Mutations in an antibody Fv against a Brachybacterium SDR family oxidoreductase

The target is an SDR family oxidoreductase from Brachybacterium: MRSGGVLVNVSSGAATTGAPGEYVHYAAAKAGVDALTKGLAIEVAPRGIRVIGVAPGTVDTQVHADAGEPGRPERIARMHPMGRVGRPEEIASVIAFALSADAGYVAGTTIRAAGGV

The starting Fv, numbered sequentially along each chain: VH: EVQLVESGGGLVQPGGSLRLSCVASGLTSGLLVMSWVRQAPGKGLEWVSAIDDIVGSTYYSDSVKGRFTISRDSSMNTLYLQMDSLRVEDTAVYFCARLPQFALGPIILLFYSEDYWGQGTLVTVSS VL: QSVVTQPPSVSAAPGQKVTISCSGGSFINVLSFVSWYQQLPGTAPKLLIYDNNKRPSGIPDRFSGSKSGTSATLDITGLQTGDEADYYCGTVDIFSSSYVFGGGTKLTVL

None of these binders has been made or assayed, so all structures and binding effects are predictions.

1. Heavy L32→I and D53→K together give a far lower predicted affinity than the starting design, which remains the running best. Heavy D53 forms a salt bridge with target R47, and lysine replaces it with a positive charge beside that arginine. Heavy L32 lies against target R47 and I49, whereas isoleucine reaches only I49, and heavy I54 also loses target L7. Charge repulsion is the likeliest cause, though the lost packing may contribute.

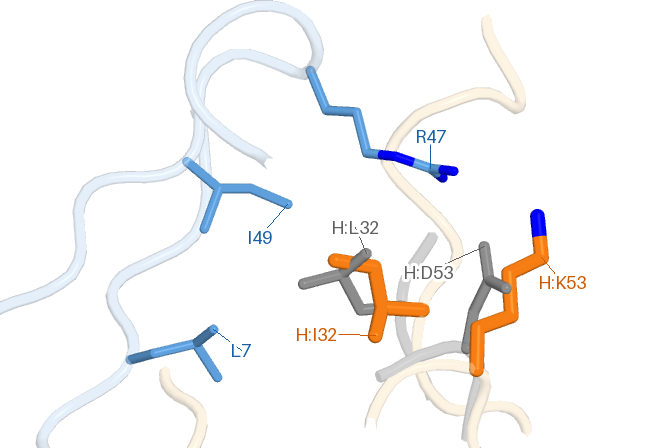
Heavy L32→I and D53→K near target L7, R47 and I49, with old side chains gray, new ones orange and target residues blue. In every panel, a dashed line is a polar contact in that particular model; the discussion ignores those that don't recur across predictions.

2. With heavy S29→G and I108→A, the design scores below the running best, and neither mutation is kept. The backbone of heavy S29 hydrogen-bonds to target R47, which the glycine only grazes. In CDR-H3, alanine gives up the contact of heavy I108 with target L36 and meets L7 instead, while heavy L109 comes away from target V10. Either site could account for the decline.

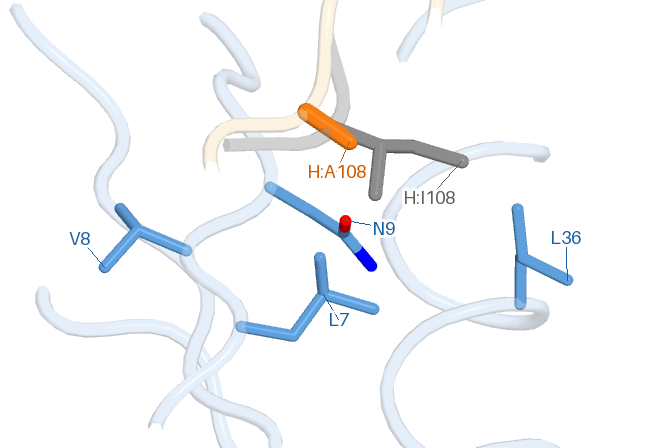
Heavy I108→A with target L7, V8, N9 and L36.

3. Heavy L109→Y with Y112→W is predicted to bind far worse, and the pair is dropped. Heavy L109 pairs its backbone with that of target V8, as neighbouring β-strands do, and rests against V10. Heavy Y112 covers target G5 and makes a backbone hydrogen bond to R2. The variant cannot be placed reliably on the target, so there are no new contacts to show which mutation is responsible.

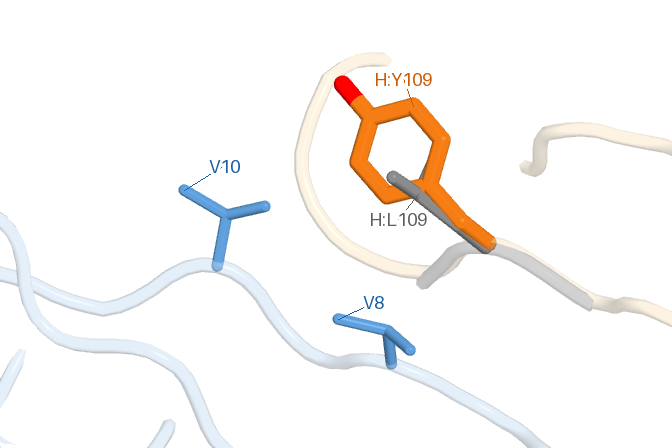
Heavy L109→Y beside target V8 and V10.

4. Heavy I107→L alone lowers predicted affinity, so isoleucine stays. The main-chain hydrogen bond with target V10 survives, but the packing against V33, on a target helix, is lost. These side chains have the same size and similar hydrophobicity, which points to shape: branching at the β-carbon probably puts bulk where target V33 can meet it.

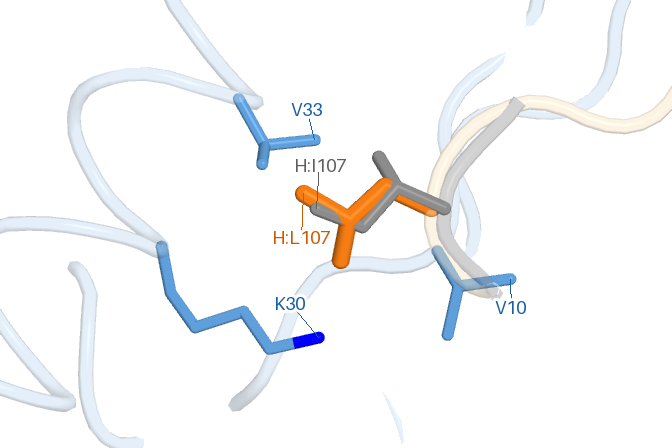
Heavy I107→L with target V10, K30 and V33.

5. The combination of heavy S113→D and light L31→G scores below the running best and is set aside. Heavy S113 hydrogen-bonds to the backbone of target R2, and light L31 sits against the helical target residues P88 and A92. Neither replacement holds a stable contact. A polar interaction and a nonpolar one disappear together, so their costs cannot be separated.

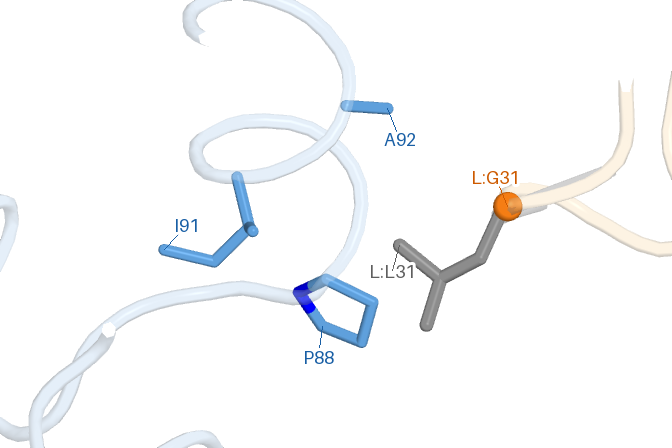
Light L31→G opposite target P88, I91 and A92.

6. Heavy I107→V with light D51→N is predicted to bind better and becomes the running best. Valine keeps both the backbone bond with target V10 and the packing on V33, consistent with a preference for β-branching here. Light D51 gives up a salt bridge with target R2, and the asparagine merely brushes target L99. The contacts do not explain the gain, and neither mutation can be credited alone.

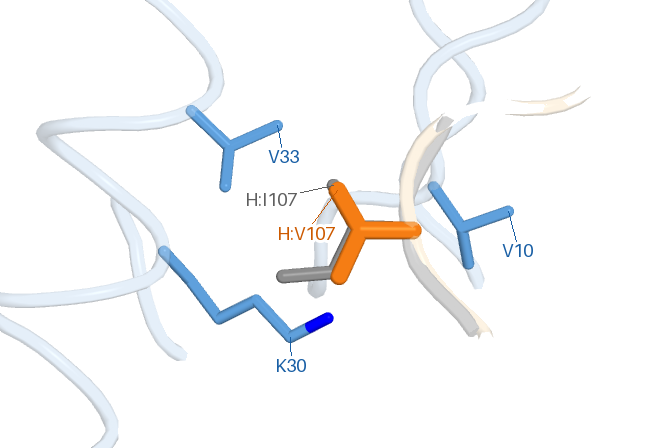
Heavy I107→V with target V10, K30 and V33.

7. After heavy P106→G and I108→V, predicted affinity is far lower than for the new running best, and both are discarded. The proline has only a glancing contact with target V10, and glycine has no lasting one. Valine at heavy 108, like alanine earlier, meets target L7 instead of L36, and heavy V107 loses target V33. The shorter side chain and a more flexible backbone may both loosen the loop's hold on this helix.

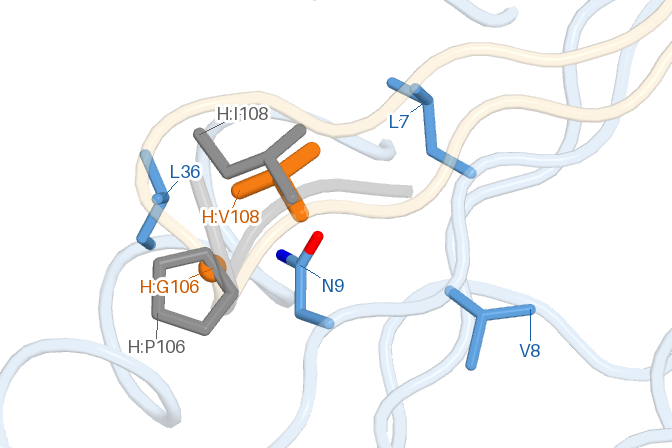
Heavy I108→V and P106→G with target L7, V8, N9 and L36.

8. Heavy P106→F and I108→F score far below the running best, which stands. Heavy F106 finds no steady partner, while F108 keeps target L36 and spreads onto L7, N9, V33 and L40. However, heavy V107 loses its backbone bond with target V10, and heavy L109 no longer packs against that residue. The added bulk or the missing proline plausibly distorts the strand pairing, at a cost the wider contact does not repay.

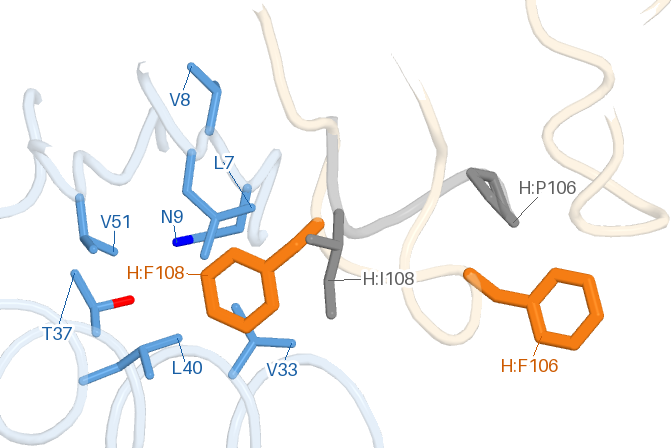
Heavy I108→F and P106→F among target residues including L7, N9, V33 and L40.

9. A variant carrying heavy F111→L and light L31→G is predicted to bind far worse and goes no further. In the running best, heavy F111 pairs with the backbone of target V6 and lies against V8 and L99, bridging strand and helix, while light L31 contacts target I91 and A92. No dependable bound arrangement emerges for the variant. Light L31→G was part of a milder loss in trial 5, which suggests that the ring matters, although the backgrounds differ.

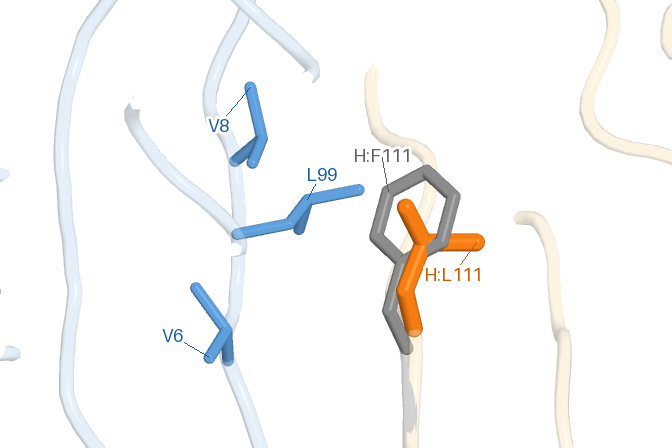
Heavy F111→L, laid onto the earlier design's pose, with target V6, V8 and L99.

10. Heavy Q101→F plus F111→Y leaves predicted affinity far lower, and the running best is unchanged. Heavy Q101 has no persistent target contact to lose, and the variant's position is too uncertain to read new ones. Tyrosine would bring a hydroxyl into the nonpolar surroundings of target V8 and L99, which could be costly, but phenylalanine at heavy 101 might also disturb the loop.

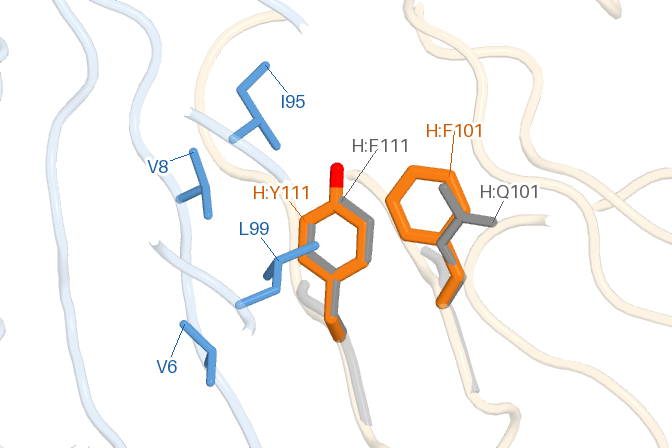
Heavy F111→Y and Q101→F with target V6, V8, I95 and L99.

11. Heavy G30→D and L109→W score above the running best, and both are carried forward. Where glycine only skims target R47 and I49, aspartate forms a salt bridge with target R2 and leans on I49. Tryptophan preserves the backbone bond with target V8 and the packing on V10, though leucine's packing on V8 goes, as does that of heavy Y112 on target G4. The new charge pair and the larger nonpolar surface are both plausible contributors. Heavy 109 evidently has room for a large ring, so bulk there is unlikely to explain trial 3.

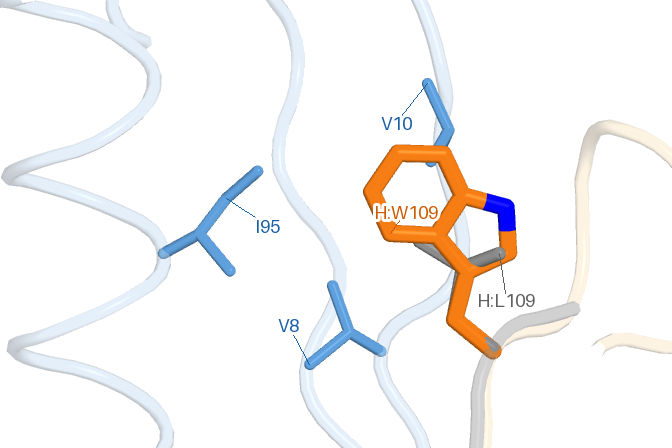
Heavy L109→W with target V8, V10 and I95.

12. With heavy V107→T and F111→T, the design is predicted to bind far worse, and neither is retained. Both threonines keep their backbone bonds, and heavy T107 still meets target V33. Heavy T111 holds target L99 but loses V8, and light L31 loses target I91. New contacts from heavy D30 to target G4 and G5, and from heavy L32 to target L7, do not compensate. Strand pairing appears insufficient when polar side chains face this hydrophobic surface, though the blame cannot be divided between the sites.

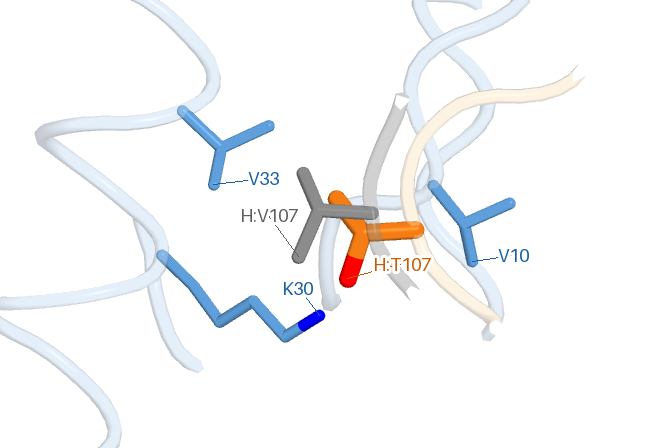
Heavy V107→T with target V10, K30 and V33.

13. Heavy L31→F on its own gives a higher predicted affinity and becomes the running best. Leucine is in marginal contact with target R47, and phenylalanine is similarly marginal with R2 and R47. Next door, heavy L32 gains packing on target L7. The benefit may therefore be indirect, through the way CDR-H1 settles, since the ring's own contacts explain little.

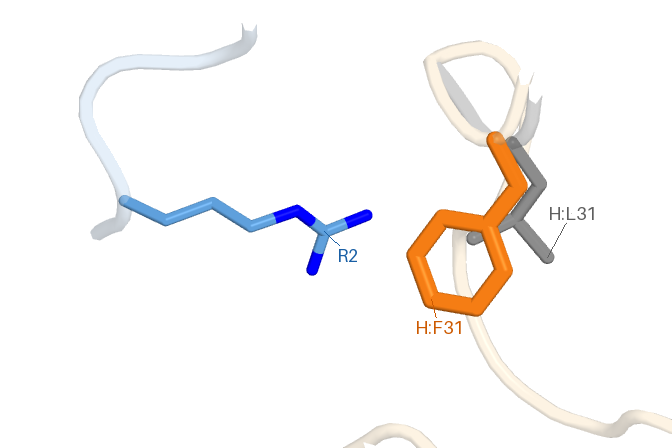
Heavy L31→F near target R2.

14. Light V30→E scores about level with the running best and is not adopted. Valine lies against target P88 and E89, while glutamate keeps only P88. Neither the lost contact nor an acid near target E89 carries an evident net cost, suggesting a tolerant position.

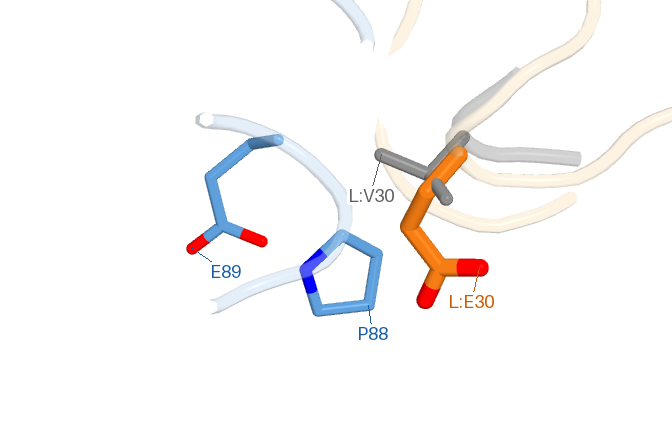
Light V30→E beside target P88 and E89.

The best design overall comes from trial 13 and is predicted to bind far better than the start. It carries heavy G30→D, L31→F, I107→V and L109→W, with light D51→N.

Its sequence: VH: EVQLVESGGGLVQPGGSLRLSCVASGLTSDFLVMSWVRQAPGKGLEWVSAIDDIVGSTYYSDSVKGRFTISRDSSMNTLYLQMDSLRVEDTAVYFCARLPQFALGPVIWLFYSEDYWGQGTLVTVSS VL: QSVVTQPPSVSAAPGQKVTISCSGGSFINVLSFVSWYQQLPGTAPKLLIYNNNKRPSGIPDRFSGSKSGTSATLDITGLQTGDEADYYCGTVDIFSSSYVFGGGTKLTVL

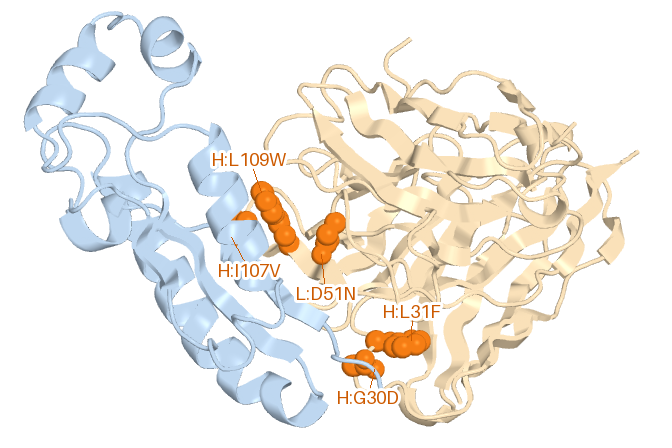
The final complex, with the target pale blue, the binder pale orange and side chains that differ from the start as orange spheres.

The predictions favor a CDR-H3 that runs along the target's strand, with the backbones of heavy 107, 109 and 111 bonded to target V10, V8 and V6. Its side chains do best when hydrophobic: a β-branched residue at heavy 107 against target V33, isoleucine at heavy 108 against L36, leucine or tryptophan at heavy 109 against V10, and phenylalanine at heavy 111 against V8 and L99. In the final model the tryptophan also reaches target I95.

Around this core, the favored design places acids at heavy 30 and 53 opposite target R2 and R47, phenylalanine at heavy 31, and leucine at heavy 32 against target L7 and I49. Light L31 and F33 cover the target helix from I91 to L99, while light 30 accepts glutamate and light 51 need not be acidic.

The predictions argue against leucine at heavy 107. Less certainly, because these mutations came in pairs, they also disfavor a positive charge facing target R47, smaller or more polar residues at heavy 111, resizing heavy I108, replacing heavy P106 and removing the side chain of light L31. Extra contact that comes at the expense of backbone pairing is not expected to help.